Side-chain substitutions in a minibinder against endoribonuclease YbeY

A glutamate on a β-strand, with several phenylalanines nearby, marks this site on endoribonuclease YbeY from Mycoplasmatota. Around it lie hydrophobic strand surfaces and a helix bearing several lysines. All structures and all gains or losses in binding described here come from computation, and none has been checked by experiment.

Target sequence: MKAKINFLNQSRIKFKYLKLFRKIFKLLVEKEQITGEISLDLMLITQRKAQKLAIKFKNINYIPDVLSFPSNLIIAKKNFRLHFLGEIFMTPAKIIKQANEYGHSEEREFSYLFVHSIYHLLGFDHQDEKTNKLMDEKVENILINLGINR

Starting sequence of the 77-residue minibinder: DNTIYLRAYSYIRRTLVLIKYYAKHGDLTGEQTRAFVQKVKDIIIGTKNGSDNDYDQAIEQLIELIEEIQEVADEND

Predicted complex (target, then binder):
Amino acid sequence: MKAKINFLNQSRIKFKYLKLFRKIFKLLVEKEQITGEISLDLMLITQRKAQKLAIKFKNINYIPDVLSFPSNLIIAKKNFRLHFLGEIFMTPAKIIKQANEYGHSEEREFSYLFVHSIYHLLGFDHQDEKTNKLMDEKVENILINLGINR
Amino acid sequence: DNTIYLRAYSYIRRTLVLIKYYAKHGDLTGEQTRAFVQKVKDIIIGTKNGSDNDYDQAIEQLIELIEEIQEVADEND
């Protein structure tokens, strides 16, 4: 089992949590019993870039904290399995501001959004109250195991 | 400031990793591998003017290329 984050920072903000994000992804992959190699693209962007992507691809007219794009490209051969989850775009300036407004640590806010995005890429639905609660429980389970508290 | 490039970048990386894995496991010949890599290079060259339309077209071409690579790899299997 191999969990890879392909990381690109174009936000002009130094990112302190990449090592933690690798631990998060590895733990999540283990808990979900995913086999073979799995990867995602993680890109940190400015608020301006985030707004442009949101308008073009999601028809959203505000600055998002996170945008995710599922790929669901799975290559399953007898001798190997490769799964490309897709792309996660995070807006650190927005996330830092949100953490401050909520009275949460940056570590907590970034980590929550990251885990939530991975589950979205994996196809976990959160369109109604029941599935949204189940998603939140999955996210909190990962964070608790890493000692990342509210 | 061209934000669509970032999505094209993701597709370029994904396609090259796919080619590498198939080649490593013998699902593509050396000739097929070189030809697919050249197609990725040609798609990248097609984005040299940097317009949103160029990057939209590149993404569509890469999606089609990924399908072609999988078909060829499956035929060799």

The binder lays its first helix across the site. Its Arg7, Ser10 and Arg14 meet the glutamate, target Glu87. Binder Thr3 and Ile4 lean against the target helix, while binder Tyr21, Tyr22 and His25 gather around target Phe80. Acidic residues in and just after the binder's third helix pair with target Lys56 and Lys77. Each step makes substitutions in the best design so far and is compared with it; only those that rank better are carried forward.

Step 1, Tyr22→Arg/His25→Asn, gives a predicted loss. The tyrosine lies against target Ile75, Lys77 and Phe80, whereas arginine keeps only the packing with Ile75 and brings a positive charge close to Lys77. Asparagine still reaches Phe80. Lost aromatic packing and charge repulsion are plausible causes, although the substitutions cannot be separated.

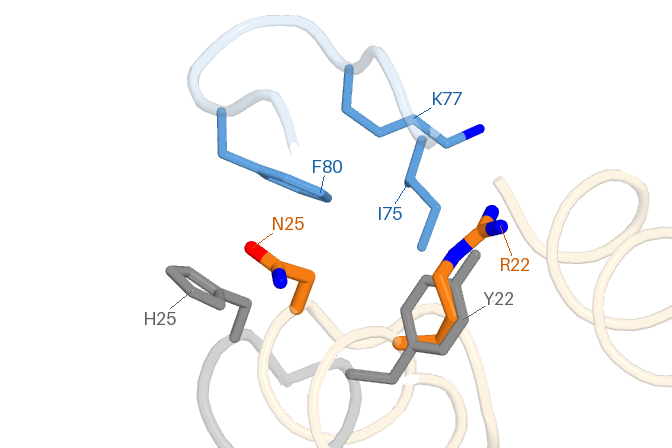
Tyr22→Arg/His25→Asn, with old side chains in gray, new ones in orange, and target Ile75, Lys77 and Phe80 in blue. Dashes in these pictures mark polar contacts in a single prediction; only those that persist from model to model count as bonds in the text.

In step 2, Thr3→Val/Ala73→Gln, the modelled interface improves. Valine retains threonine's contacts with target Lys49 and Leu53 and adds Lys52. A methyl in place of a hydroxyl probably suits this surface of leucine and lysine hydrocarbon. Binder Gln73 also settles against target Lys77, which alanine only grazes. Both substitutions are carried forward.

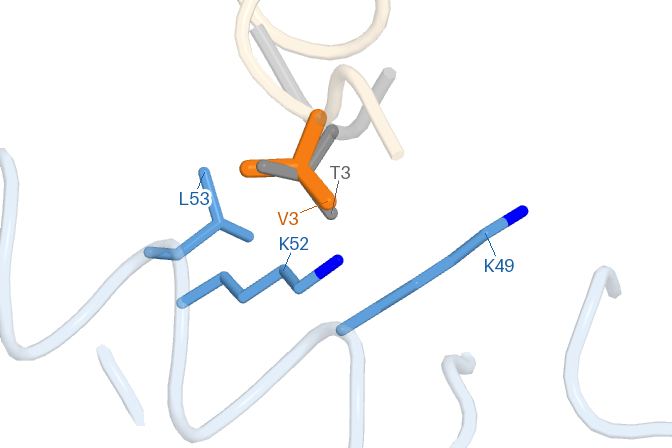
Thr3→Val beside target Lys49, Lys52 and Leu53.

With Arg7→Met/Tyr9→Arg in step 3, computed binding goes down sharply. Methionine preserves the contacts with target Phe57, Phe69 and Phe89 but cannot form arginine's salt bridge to Glu87. At binder position 9, the new arginine only brushes target Leu8, where tyrosine makes firm contact. Either change could contribute, though losing a charge pair in the middle of the interface is likely to be costly.

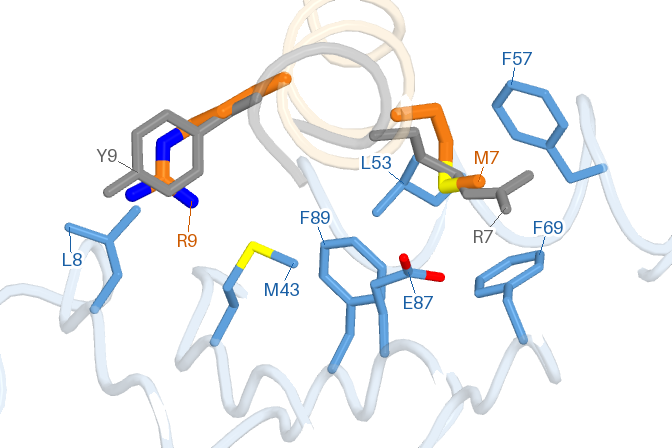
Arg7→Met/Tyr9→Arg with target Leu8, Phe57, Phe69, Glu87 and Phe89.

Step 4, Tyr9→Arg/Tyr21→Ala, ranks better, and both substitutions are kept. This time binder Arg9 maintains the contact with target Leu8, which points to Arg7→Met as the main problem in step 3. Alanine still touches target Phe80 but gives up tyrosine's hydrogen bond to Glu37 and its packing with Leu82. Binder Arg14 gains a salt bridge to target Asp41; otherwise, the contacts do little to explain the gain.

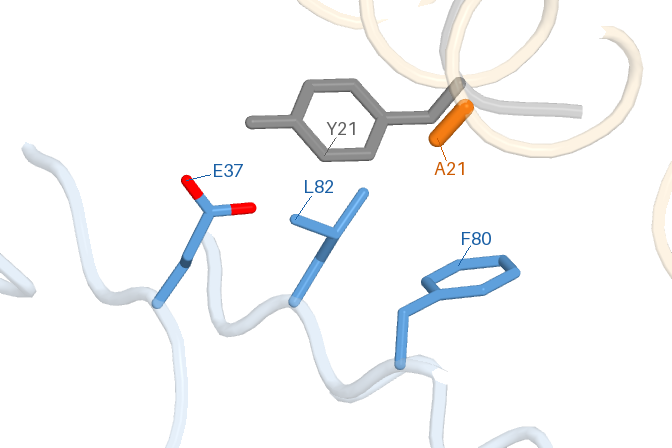
Tyr21→Ala with target Glu37, Phe80 and Leu82.

Step 5, Tyr11→Leu/Asp27→Glu, is predicted to be harmful. Leucine loses tyrosine's faint contact with target Glu87, while the longer glutamate in the binder loop comes to rest against target Phe80. These modest changes offer no clear reason for the loss.

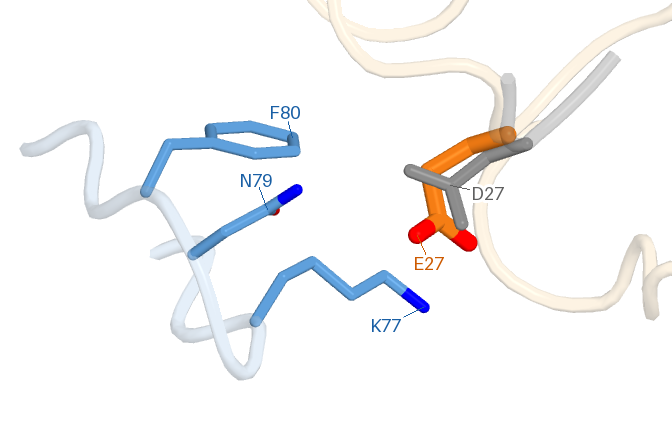
Asp27→Glu near target Lys77, Asn79 and Phe80.

In step 6, Arg9→Leu/His25→Thr, the modelled interface deteriorates. Leucine scarcely reaches target Leu8, and threonine stays against target Phe80 without histidine's flat ring. Elsewhere, target Asp41 loses its hydrogen bond from binder Ser10 and its salt bridge from binder Arg14, so part of the cost may be indirect.

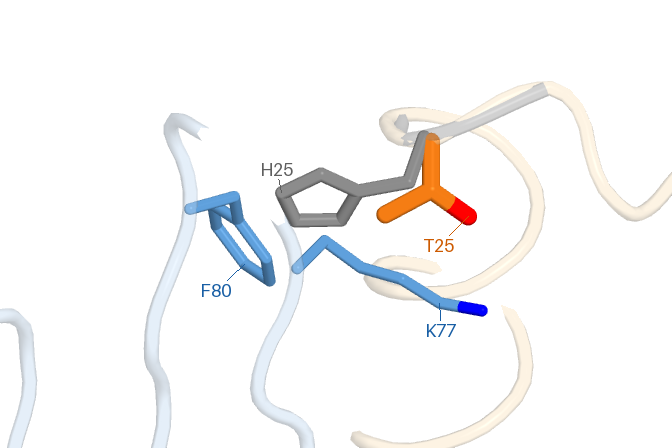
His25→Thr near target Lys77 and Phe80, with the old binder superimposed on the new pose.

Step 7, Leu18→Ile/Gln73→Ala, brings a predicted gain. Isoleucine keeps leucine's contact with target Ile75 and adds Phe84, suggesting that its branching fits this hydrophobic patch more closely. Binder Gln73 has no stable target contact by this stage, and the return to alanine accompanies a regained salt bridge between binder Asp74 and target Lys77. This reversal also suggests that valine was the useful part of step 2. Ile18 and Ala73 are carried forward.

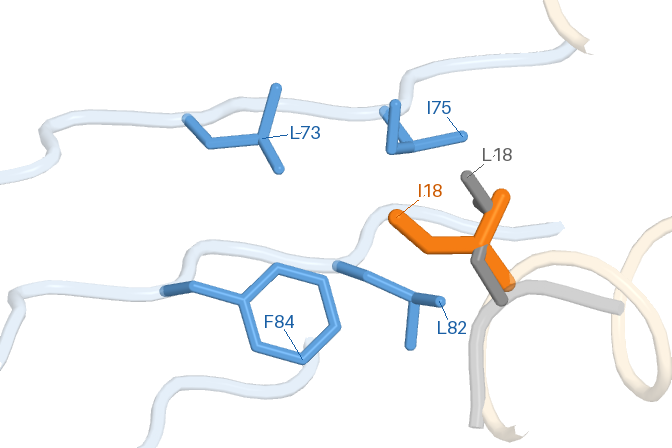
Leu18→Ile among target Leu73, Ile75, Leu82 and Phe84.

Step 8, Asp56→Tyr/Ile66→Glu, leaves computed binding about the same. Tyrosine exchanges a salt bridge with target Lys56 for packing against Phe57, and glutamate largely loses isoleucine's contact with target Leu73. These third-helix positions may be tolerant, or the effects may cancel.

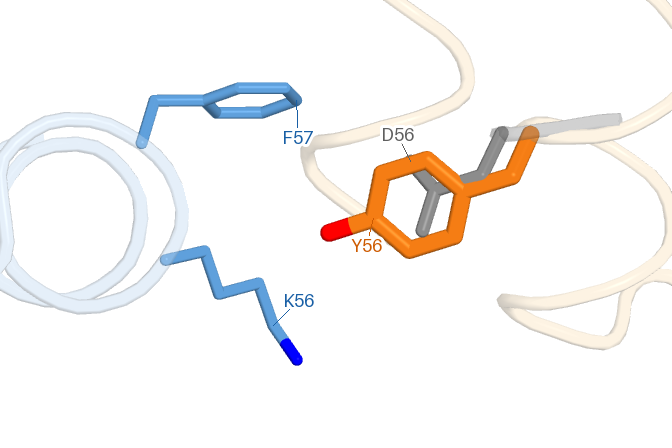
Asp56→Tyr beside target Lys56 and Phe57.

For Arg7→Lys/Ile18→Thr in step 9, the predicted loss is large. Although lysine retains the positive charge, it holds neither target Glu87 nor the cluster of Phe57, Phe69 and Phe89, and the binder shifts on the target. The smaller, more polar threonine keeps target Ile75 but loses Phe84. Arginine's reach and flat guanidinium group may matter in addition to its charge, though position 18 could share the blame.

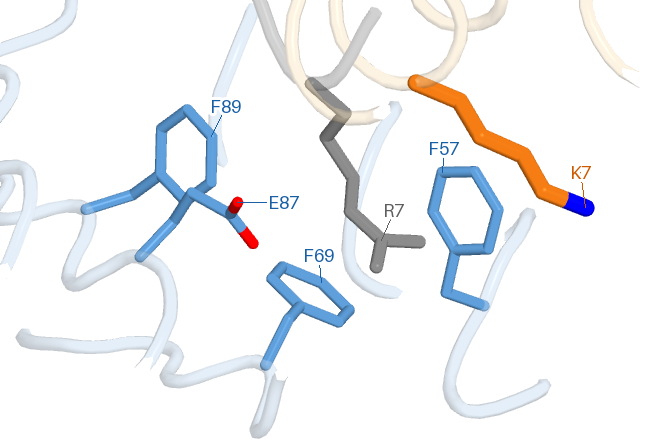
Arg7→Lys with target Phe57, Phe69, Glu87 and Phe89.

Step 10, Asn2→Ser/Ala35→Glu, is predicted to be harmless but offers no gain. The asparagine only skims target Lys52, and serine makes no lasting contact. Position 35, on the binder's second helix, stays out of the interface with either side chain.

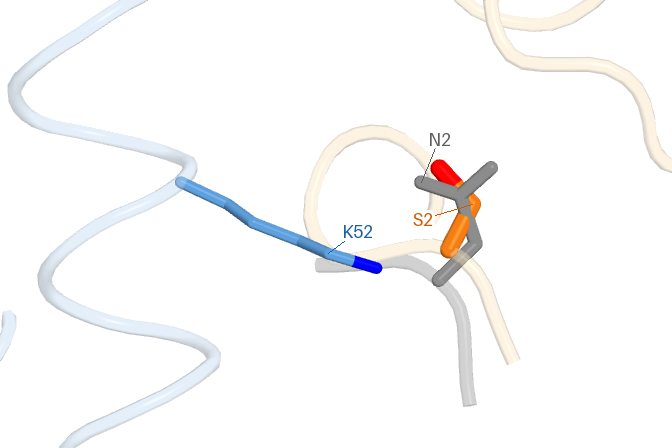
Asn2→Ser near target Lys52.

Step 11, Arg7→Met/Ala21→Trp, ranks worse. Methionine again sits among the target phenylalanines without the salt bridge to Glu87. Tryptophan spreads over target Ile75, Lys77 and Phe80, but binder Tyr22 loses Phe80 and binder Asp74 loses its pairing with Lys77. The large ring may be displacing useful neighbours, and it does not rescue a design lacking Arg7.

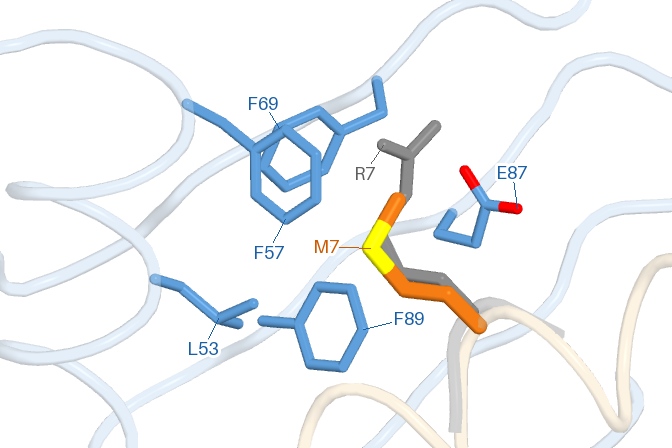
Arg7→Met with target Leu53, Phe57, Phe69, Glu87 and Phe89.

In step 12, Asp1→Gln/Asp27→Trp, the ranking hardly moves. The binder's first residue remains at the margin of the site. Tryptophan replaces a salt bridge to target Lys77 with packing against Lys77, Lys78 and Phe80, while binder Tyr22 again loses Phe80. The added surface seems only to offset what is given up.

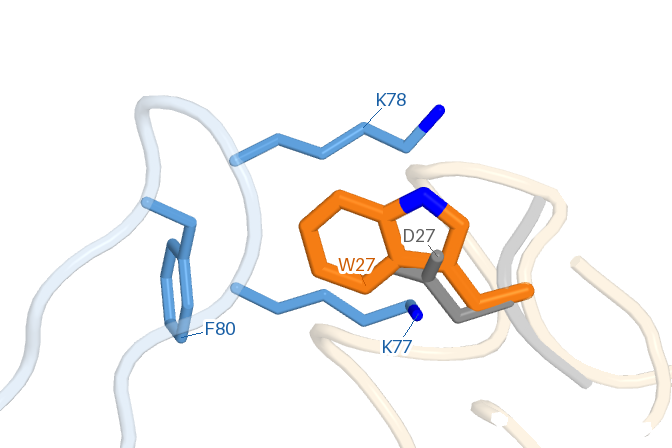
Asp27→Trp beside target Lys77, Lys78 and Phe80.

Step 13, Ile4→Ala/Tyr22→Phe, is predicted to be neutral. Phenylalanine reproduces tyrosine's contacts with target Ile75, Lys77 and Phe80, suggesting that the ring matters more than the hydroxyl. Alanine mostly withdraws from target Lys56 and Phe57, but binder Asp52 gains a salt bridge to Lys56 that may compensate.

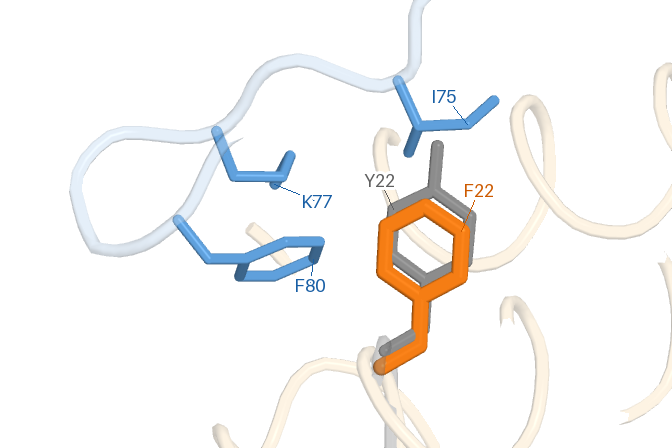
Tyr22→Phe with target Ile75, Lys77 and Phe80.

After Ile4→Leu/Asp27→Tyr in step 14, computed binding is essentially unchanged. Leucine covers target Lys56 and Phe57 as isoleucine does. Tyrosine trades the salt bridge to target Lys77 for packing against Lys77 and Phe80 and a hydrogen bond to Asn79. As in step 12, an aromatic residue in this binder loop appears to be an even exchange.

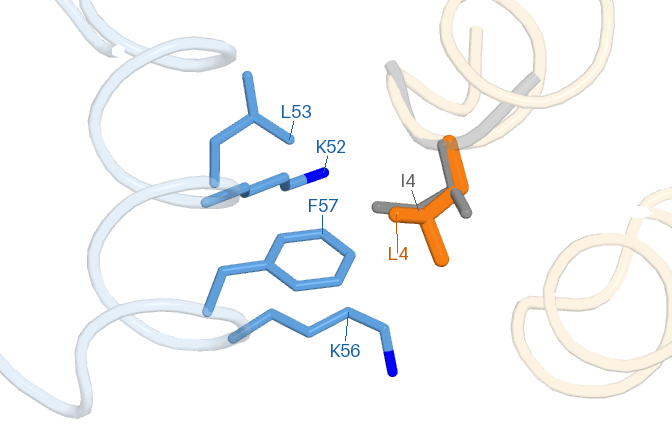
Ile4→Leu beside target Lys52, Leu53, Lys56 and Phe57.

Step 15, Ala21→Gly/Asp27→Thr, gives a predicted loss. Glycine lacks the methyl group that meets target Phe80, and it generally makes a helix less stable. Threonine forfeits the salt bridge to target Lys77 and, unlike the aromatic replacements, supplies nothing in return. Both effects may contribute.

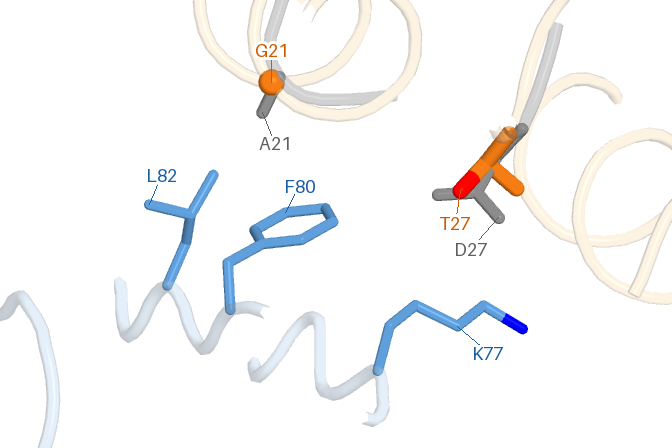
Ala21→Gly/Asp27→Thr near target Lys77, Phe80 and Leu82.

With Ile18→Leu/His25→Met in step 16, the modelled interface deteriorates markedly. Leucine holds target Ile75 but loses Phe84, undoing the contact gained in step 7. Methionine reaches target Lys77 and Phe80, while binder Tyr22 parts from Phe80. Together with steps 7 and 9, this supports isoleucine at binder position 18, although each comparison includes a second substitution.

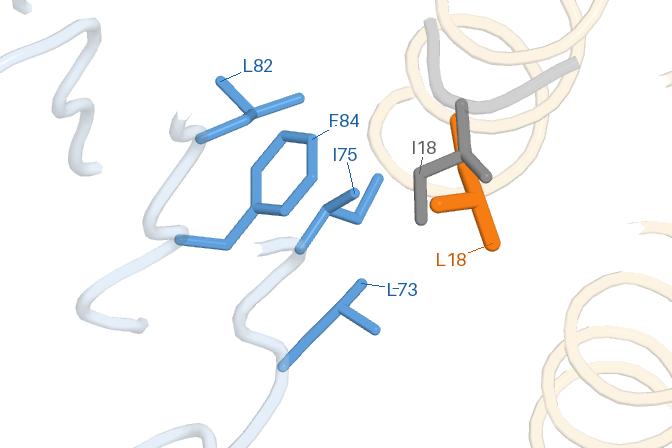
Ile18→Leu among target Leu73, Ile75, Leu82 and Phe84.

Step 17, Val3→Asp/Leu6→Tyr, is predicted to be harmful. Aspartate keeps target Lys52 and Leu53 but loses Ile45 and Lys49, and it forms no salt bridge with either lysine. Tyrosine adds target Leu8 and Met43 to leucine's contacts with Gln10 and Phe89. A likely reading is that binder position 3 needs a nonpolar surface despite the nearby positive charges, though the bulkier tyrosine may carry its own cost.

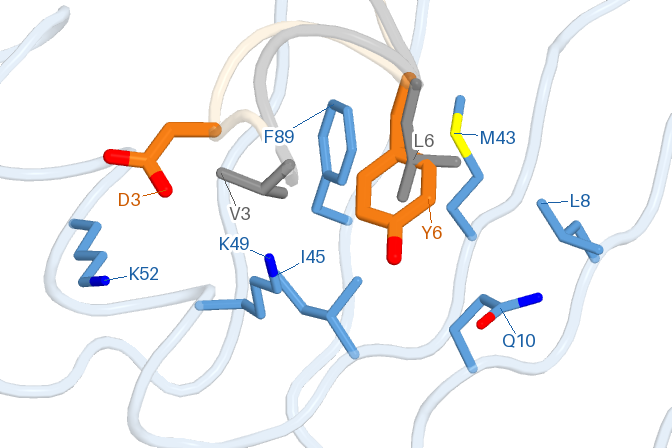
Val3→Asp/Leu6→Tyr with target Leu8, Gln10, Met43, Ile45, Lys49, Lys52 and Phe89.

In step 18, Tyr11→Val/Ala21→Val, computed binding goes down. Binder Val21 adds target Leu82 to the contact with Phe80, while binder Val11 loses tyrosine's light touch on target Ser71 and Glu87. The contacts do not readily explain the result. Since step 5 also removes Tyr11 and ranks worse, that residue may support the interface indirectly.

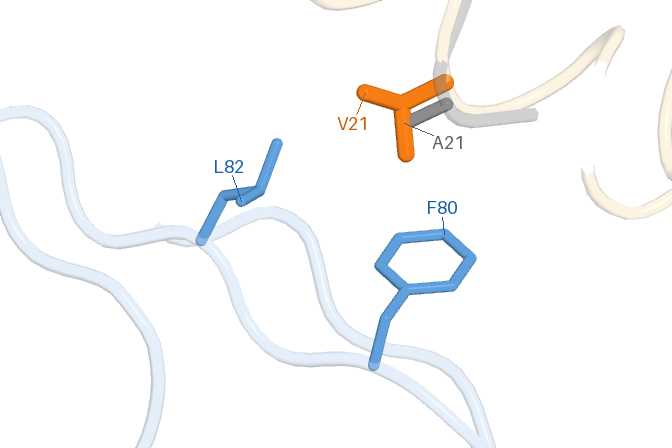
Ala21→Val beside target Phe80 and Leu82.

The best design overall is the one from step 7. It differs from the start by Thr3→Val/Tyr9→Arg/Leu18→Ile/Tyr21→Ala, ranks far better, and has a confidently predicted interface.

Final sequence: DNVIYLRARSYIRRTLVIIKAYAKHGDLTGEQTRAFVQKVKDIIIGTKNGSDNDYDQAIEQLIELIEEIQEVADEND

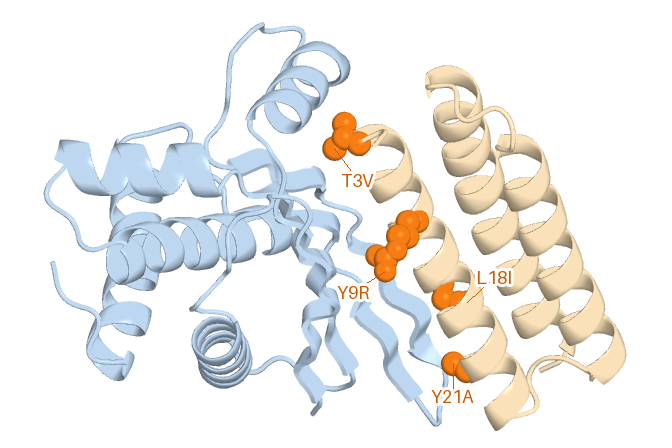
The whole final complex, with the target in pale blue, the binder in pale orange, and side chains that differ from the start as orange spheres.

The predictions favor a binder helix with a charged centre and closely fitting nonpolar residues on either side. At the centre, binder Arg7 pairs with target Glu87 while lying against Phe57, Phe69 and Phe89. Binder Arg14 bridges target Asp41 and Glu87, supported by binder Ser10 and Arg13. On one side, valine at binder position 3 suits target Ile45, Leu53 and the neighbouring lysine stems. On the other, the preferred binder residues are isoleucine at 18, spanning target Ile75 and Phe84, and alanine at 21, an aromatic ring at 22 and histidine at 25, all around target Phe80. Acidic binder residues at the rim meet the target lysines, although an aromatic residue appears to serve equally well at binder position 27.

Because substitutions come in pairs, these individual preferences remain inferences. Within that limit, the predictions argue against methionine or lysine at binder position 7, aspartate at 3, leucine or threonine at 18, glycine or anything larger than alanine at 21, arginine at 22, and replacing Tyr11 or His25. They also give little reason to add bulk simply to touch more of the target.